The target was an antibiotic biosynthesis monooxygenase family protein from Gammaproteobacteria.

Target sequence: MYTVLYRWKIHHGKQDAFISGWEVITDHYLANHGALGARLHKISDNNFAAYAQWASKEARDIAFSLNDAPQQAVEKMQESIISSLYPIEMYVISDKLNYNKAKQSNA

Starting antibody Fv, with heavy and light chains each numbered sequentially: VH: EVQLVQSGAEVKKPGSSVKVSCKASGYTFTGFLVHWVRQAPGQGLEWIGEINVKKGKTNYNQKFKDRATLTVDKSTSTAYMELSSLRSEDTAVYYCARFVGPYSPGTLQDIWGQGTLVTVSS VL: DIQMTQSPSSVSASVGDRVTITCKASQGIMFFLAWYQQKPGKSPKLLIYAFFNRQSGVPSRFSDSGSGTDFTLTISSLQPEDFATYFCQQQLRRPRTFGGGTKVEIK

Structure prediction before any mutation:
Amino acid sequence: MYTVLYRWKIHHGKQDAFISGWEVITDHYLANHGALGARLHKISDNNFAAYAQWASKEARDIAFSLNDAPQQAVEKMQESIISSLYPIEMYVISDKLNYNKAKQSNA
Amino acid sequence: EVQLVQSGAEVKKPGSSVKVSCKASGYTFTGFLVHWVRQAPGQGLEWIGEINVKKGKTNYNQKFKDRATLTVDKSTSTAYMELSSLRSEDTAVYYCARFVGPYSPGTLQDIWGQGTLVTVSS
Amino acid sequence: DIQMTQSPSSVSASVGDRVTITCKASQGIMFFLAWYQQKPGKSPKLLIYAFFNRQSGVPSRFSDSGSGTDFTLTISSLQPEDFATYFCQQQLRRPRTFGGGTKVEIK
């Protein structure tokens, strides 16, 4: 499984716009292009990271080459960003995310 | 092998139209956009527009919106660009292309047709 | 429309020289930037997109840097096959605009 870690620094006061844009873009790739899921993480008030999963690097590269995410969402997210770090490409070699007895106990 | 092959050079009179074809092979045609770009002699590159092959949705550079028409024929894996009301400044080499977007760090390659010279002269 | 201003329009250089080409966007484009090489009578060819993603077969002497509005392409040691015209392109917004080009000529 191919995974990518994205990291952004965002403008003060633009957190809600950034999150909203990211969600619409992520939903687009989930619904239309075979994305396997992503999580957005807050590092601090102005720093965010996302962990995203794809079946392969080729699948992600093809999906992104279409450049067809909703333009309003792309612009809303882009306008919120001061800078971004180079994405880290990774491959899953051990997966413990579904280890959950603790999740079952407190519904 | 992955390629885009364009129709041959054309000579046109002002006020007429031209239709350039671009036949794709070696990849899943409906999985991508086809972009159209032109280059006047000794000049830079100018994006005309794009078409989503699967959905038929087009986006045009506003400069060409009233004169350019992008279409596809999925059954022949061929894209078309038609430019109407030709002027002498439309003299250029016209390219079709499959871009690799800036999100796509990897082995996916851009593909450009060989170019089609369109000459507009009276 | 996002205008791409490329400089210099031409440069005269010798084999072995370092050549730097700059590209400035009229609005922030993040890393939605591509660099192309075009030799006379040939189609453009993608060299680099977004943060050092070289196309297969592109020599390591080609590098890029920048984000936001200011970008550079550097050829660290010019070779005879590098005499060509170079273009930048933004792919954030439609129209997908190109810079005016930089012709690299032998001195």

All structures and effects on binding described here were predicted by computation, and none was measured.

## Design 1

Heavy Y103F was computed to be unfavorable relative to the starting design and was dropped. In CDR-H3, the tyrosine had rested against target F64 and made a backbone hydrogen bond to target R60. With phenylalanine, the antibody could not be placed reliably. The hydroxyl therefore seemed to matter, although neither contact explained why.

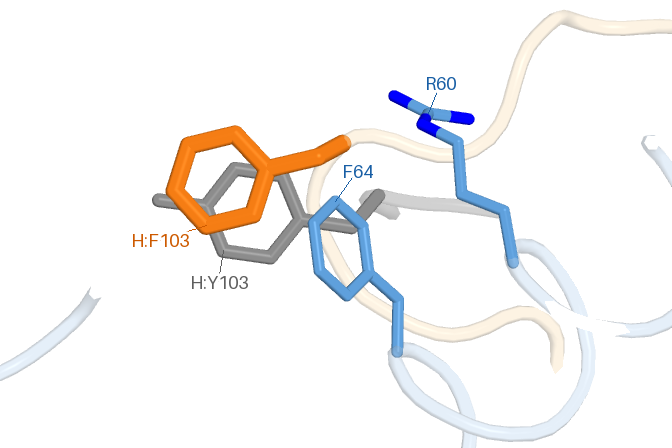
Heavy Y103F near target R60 and F64, with the old side chain in gray, the new one in orange and target residues in blue. Each close-up shows one of several predicted models, with close polar atoms joined by dashes; the text follows the consensus of the predictions, so the two can differ.

## Design 2

Heavy G106W + light R93H, also made on the starting design, came out as unfavorable and was discarded. Heavy G106 in CDR-H3 had lacked a stable contact, while light R93 in CDR-L3 had formed a salt bridge with target E75. No dependable complex was predicted. Crowding by tryptophan or loss of the charge pair could have been responsible.

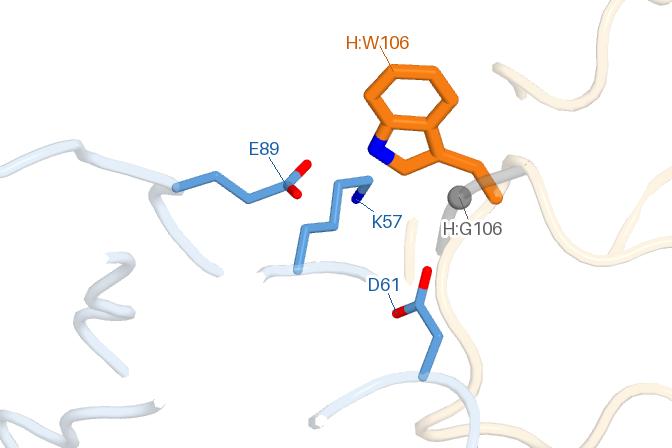
Heavy G106W, overlaid on the earlier design's pose, with target K57, D61 and E89.

## Design 3

Heavy N52R was computed to be favorable and gave the best design so far. The CDR-H2 asparagine had made no lasting contact, whereas arginine lay against target L66. Its longer side chain probably bridged a gap, offering the leucine a stretch of nonpolar carbon.

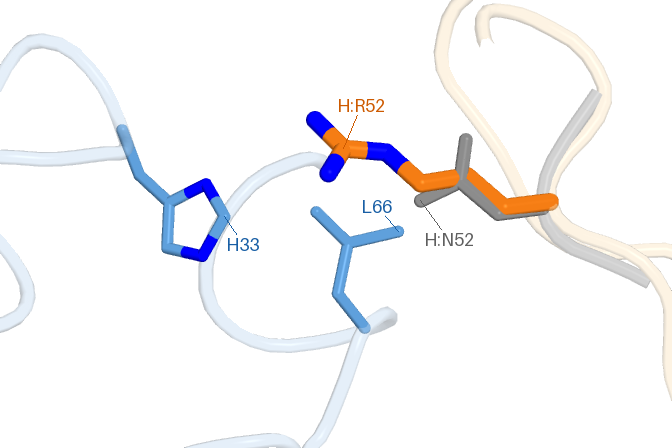
Heavy N52R with target H33 and L66, the old binder superimposed on the new pose.

## Design 4

Against design 3, heavy Y103R was computed to be strongly unfavorable, and it was not kept. It removed the ring that had met target F64, and the binding arrangement became uncertain. A flexible, charged side chain was plausibly a poor substitute beside that phenylalanine and the positive target R60.

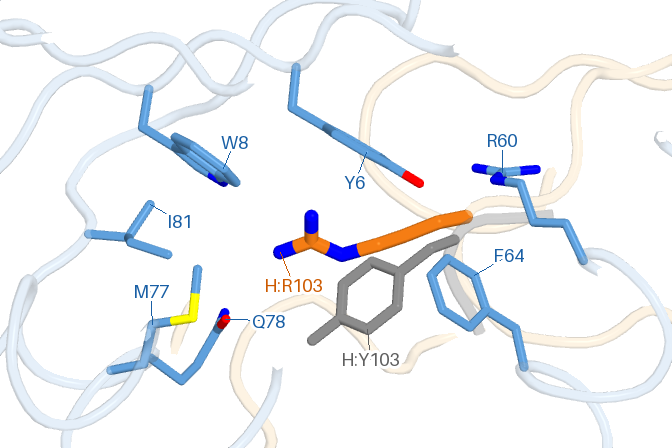
Heavy Y103R among target Y6, W8, R60, F64, M77, Q78 and I81.

## Design 5

The combination heavy R52S + heavy Y103W + heavy L108H + light F51I was highly unfavorable in the computation, so design 3 stayed. Heavy R52, Y103 and L108 had leaned on target L66, F64 and D61, respectively, and light F51 in CDR-L2 had grazed target S84. The variant yielded no trustworthy pose. Disturbing several contacts at once was a likely cause, but no single mutation could be blamed.

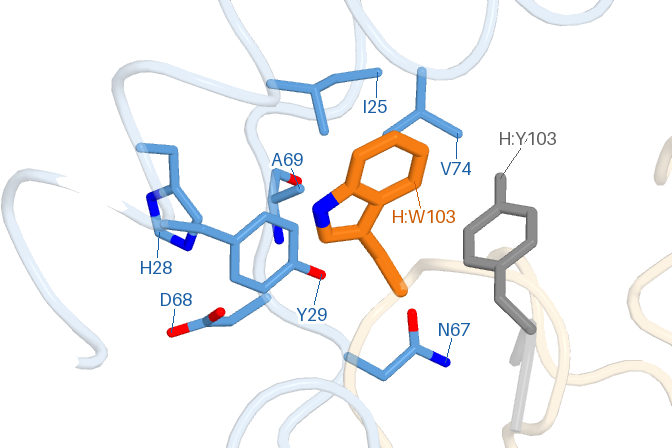
Heavy Y103W, overlaid on the earlier design's pose, with target I25, H28, Y29, N67, D68, A69 and V74.

## Design 6

Heavy L108T was computed to be favorable over design 3 and was carried forward. Leucine at this CDR-H3 position had simply sat against target D61. Threonine kept that contact and hydrogen-bonded to target K57 and D61, suggesting that a small polar group suited these charged neighbors in this design. In CDR-H1, heavy T28 gained a backbone hydrogen bond to target E58, and heavy F32 settled against target E58 and D61.

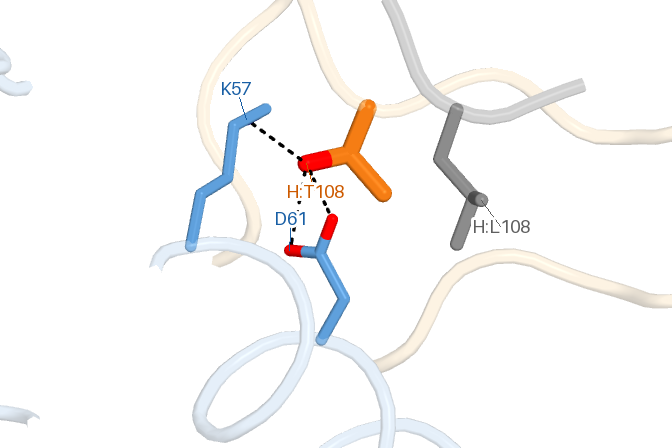
Heavy L108T beside target K57 and D61.

## Design 7

Adding heavy Y27R + heavy F99Y + heavy G101L + light R96P was computed to be very unfavorable, leaving design 6 in place. The original residues had only brushed the target: heavy Y27 at E58, heavy F99 at S65, heavy G101 at F64 and S65, and light R96 at N67. The new complex could not be modelled with confidence. Those faint contacts explained little, though removing a glycine from CDR-H3 or putting proline into CDR-L3 might have distorted the loops.

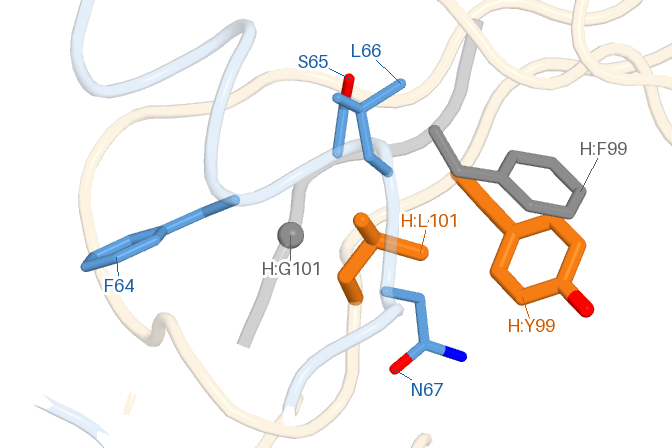
Heavy G101L and heavy F99Y with target F64, S65, L66 and N67.

## Design 8

Heavy L33A + light M30F was computed to be favorable, and this variant replaced design 6. In CDR-H1, alanine retained only a trace of the leucine's contact with target L66. In CDR-L1, phenylalanine covered target E75, Q78 and E79 as methionine had, perhaps fitting that helical surface better with its broad, rigid ring.

Elsewhere, heavy R52 gained a salt bridge with target D68, light F52 met target S84, and light L92 met target E75. The contacts that heavy T28 and F32 had acquired in design 6 disappeared. The benefit could not be assigned to either mutation alone.

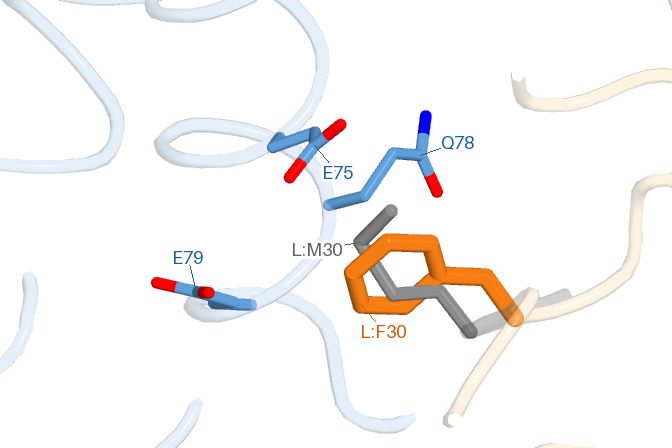
Light M30F alongside target E75, Q78 and E79.

## Design 9

On top of design 8, heavy T28N + heavy G31D + heavy P105M + heavy G106S was computed to be favorable, producing the best design so far. In CDR-H3, proline had touched target E89, while methionine reached target R60 and P87 as well. The neighboring serine had no stable partner, where glycine had skimmed target Y86.

In CDR-H1, heavy N28 gave up the threonine's hydrogen bond to target E58 and its contact with target I62. Heavy D31 now rested on that isoleucine, which glycine had only grazed. Heavy P102 also gained contact with target N67, and light F52 left target S84. The methionine's reach may have helped offset the losses, but it was not tested alone.

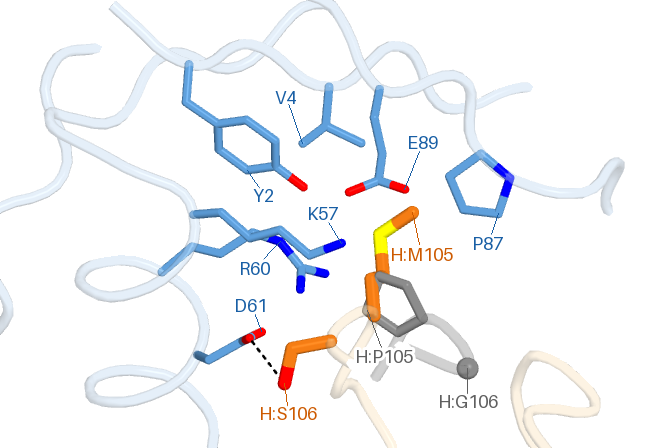
Heavy P105M and heavy G106S with target Y2, V4, K57, R60, D61, P87 and E89.

## Design 10

Heavy F99Y + heavy V100A + heavy Y103E + light F32Y was computed to be strongly unfavorable against design 9 and was rejected. Heavy positions 99 and 100 remained in marginal contact around target S65. Heavy E103 still met target F64 but lacked the backbone hydrogen bond to target R60. Light Y32 kept the phenylalanine's contact with target Q78 and lost target V74. The antibody shifted, and light L92 parted from target E75. Added polarity beside the hydrophobic target F64 and V74 may have contributed.

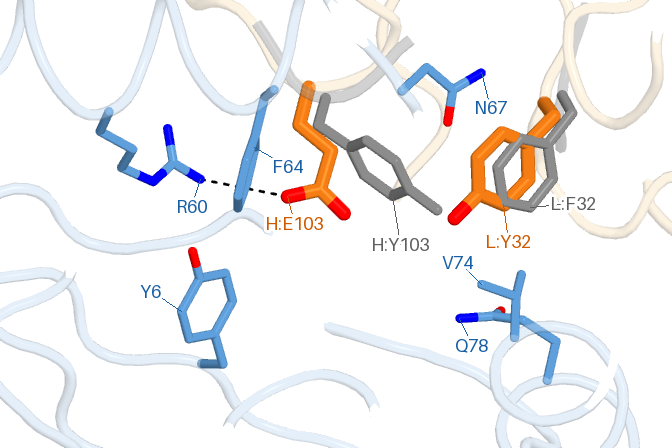
Heavy Y103E and light F32Y with target Y6, R60, F64, N67, V74 and Q78.

## Design 11

The reversion heavy T108L was computed to be roughly neutral, so threonine stayed. In design 9 it no longer had any persistent target contact, and leucine restored packing against target D61. The earlier advantage of threonine apparently depended on surroundings that allowed its hydrogen bonds.

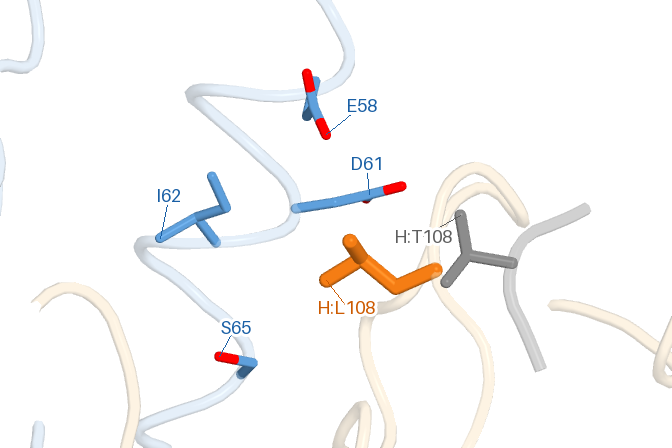
Heavy T108L near target E58, D61, I62 and S65.

## Design 12

Light R93D was computed to be unfavorable compared with design 9 and was set aside. The arginine's salt bridge to target E75 gave way to a contact between aspartate and target Q71. Light L92 also lost target E75, although light R96 gained a hydrogen bond to the backbone of target N67. Reversing the charge near a glutamate probably cost more than the new contacts returned.

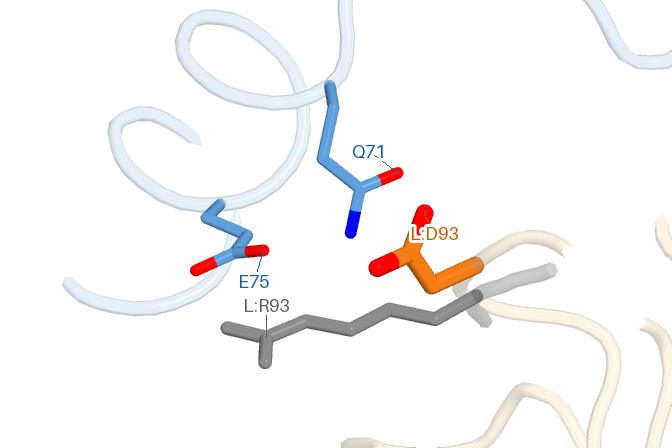
Light R93D with target Q71 and E75.

## Design 13

For heavy S106K + light F30D + light F32Y + light F51Y, the computed effect was strongly unfavorable, and design 9 was retained. Heavy S106 had had no regular partner, but all three light-chain phenylalanines had pressed on target Q78, with light F30 also covering target E75 and E79. No reliable pose emerged. Aspartate near those glutamates might have been repelled, though its effect could not be separated from the others.

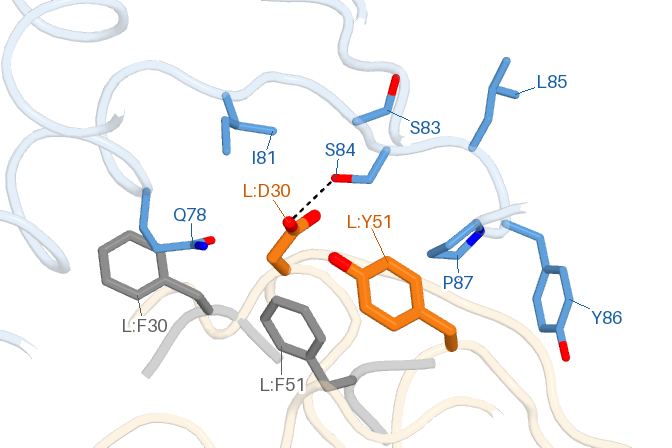
Light F30D and light F51Y with target Q78, I81, S83, S84, L85, Y86 and P87.

## Design 14

Heavy D31S + light L92H was computed to be unfavorable and did not displace design 9. Serine preserved the contact with target I62. In CDR-L3, histidine kept the leucine's backbone hydrogen bond to target Q71 and its packing against target E75, and added hydrogen bonds to both. Heavy P102, however, lost target N67. The contacts did not clearly explain the result, but new hydrogen bonds need not repay the cost of stripping water from polar groups.

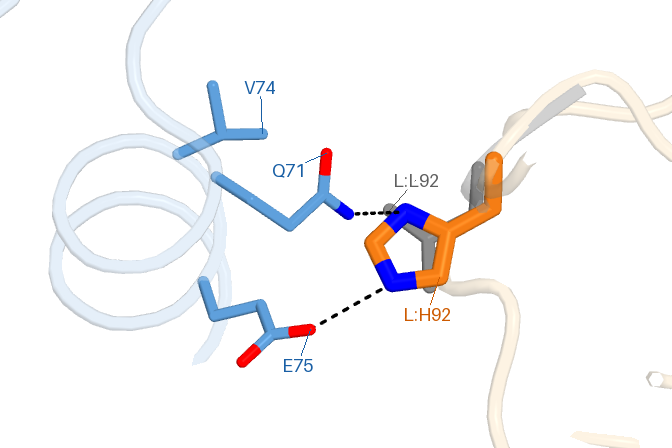
Light L92H beside target Q71, V74 and E75.

## Design 15

Heavy V100T was computed to be about neutral relative to design 9 and was not adopted. Both of these similarly shaped CDR-H3 side chains made only glancing contact with target F64 and S65, which likely explained the tolerance. Light R96 gained a hydrogen bond to the backbone of target N67 without evident benefit.

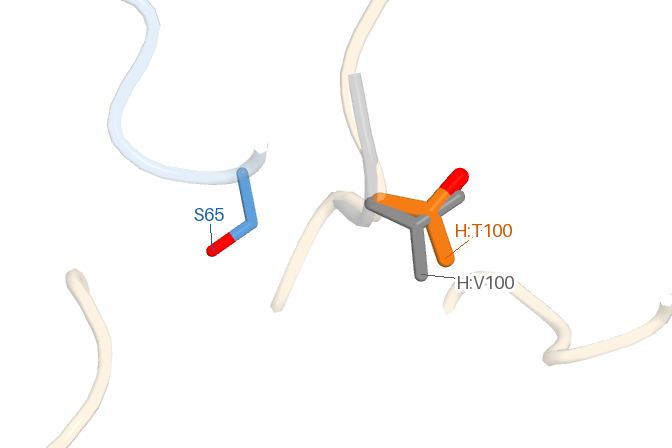
Heavy V100T next to target S65.

## Overall best design

Design 9 was the overall best, with predicted binding far more favorable than that of the starting design. It carried heavy T28N + G31D + L33A + N52R + P105M + G106S + L108T, together with light M30F.

Final sequence: VH: EVQLVQSGAEVKKPGSSVKVSCKASGYNFTDFAVHWVRQAPGQGLEWIGEIRVKKGKTNYNQKFKDRATLTVDKSTSTAYMELSSLRSEDTAVYYCARFVGPYSMSTTQDIWGQGTLVTVSS VL: DIQMTQSPSSVSASVGDRVTITCKASQGIFFFLAWYQQKPGKSPKLLIYAFFNRQSGVPSRFSDSGSGTDFTLTISSLQPEDFATYFCQQQLRRPRTFGGGTKVEIK

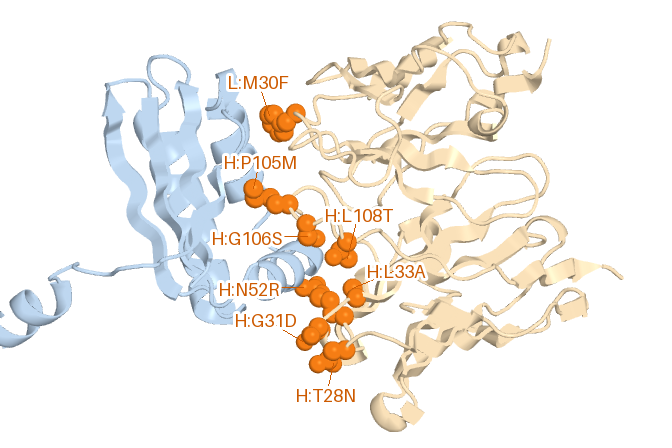
The whole final complex, with the target in pale blue, the binder in pale orange and side chains that differ from the start as orange spheres.

## What the predictions favored

On the heavy chain, the predictions favored tyrosine at 103 against target R60 and F64, and arginine at 52 to reach target L66 and pair with D68. The best design also placed a long, nonpolar methionine at heavy 105 against target R60, P87 and E89, and heavy D31 and F32 on target I62, though none of these was tested alone. Heavy 100 accepted valine or threonine, and heavy 108 ultimately accepted threonine or leucine.

On the light chain, they favored arginine at 93 opposite target E75. Phenylalanines at light 30, 32 and 51 around target Q78, and leucine at light 92, were supported only by combined mutations. Light F52 and R54 met target P87 and Y86, and light Q91 and R94 hydrogen-bonded to target N67, but these were never varied.

The clearest changes to avoid were replacing heavy Y103, even with phenylalanine, and putting a negative charge at light 93. Combinations that made the light-chain aromatic patch more polar, or risked reshaping the CDR3 loops as in design 7, were also predicted to weaken binding greatly.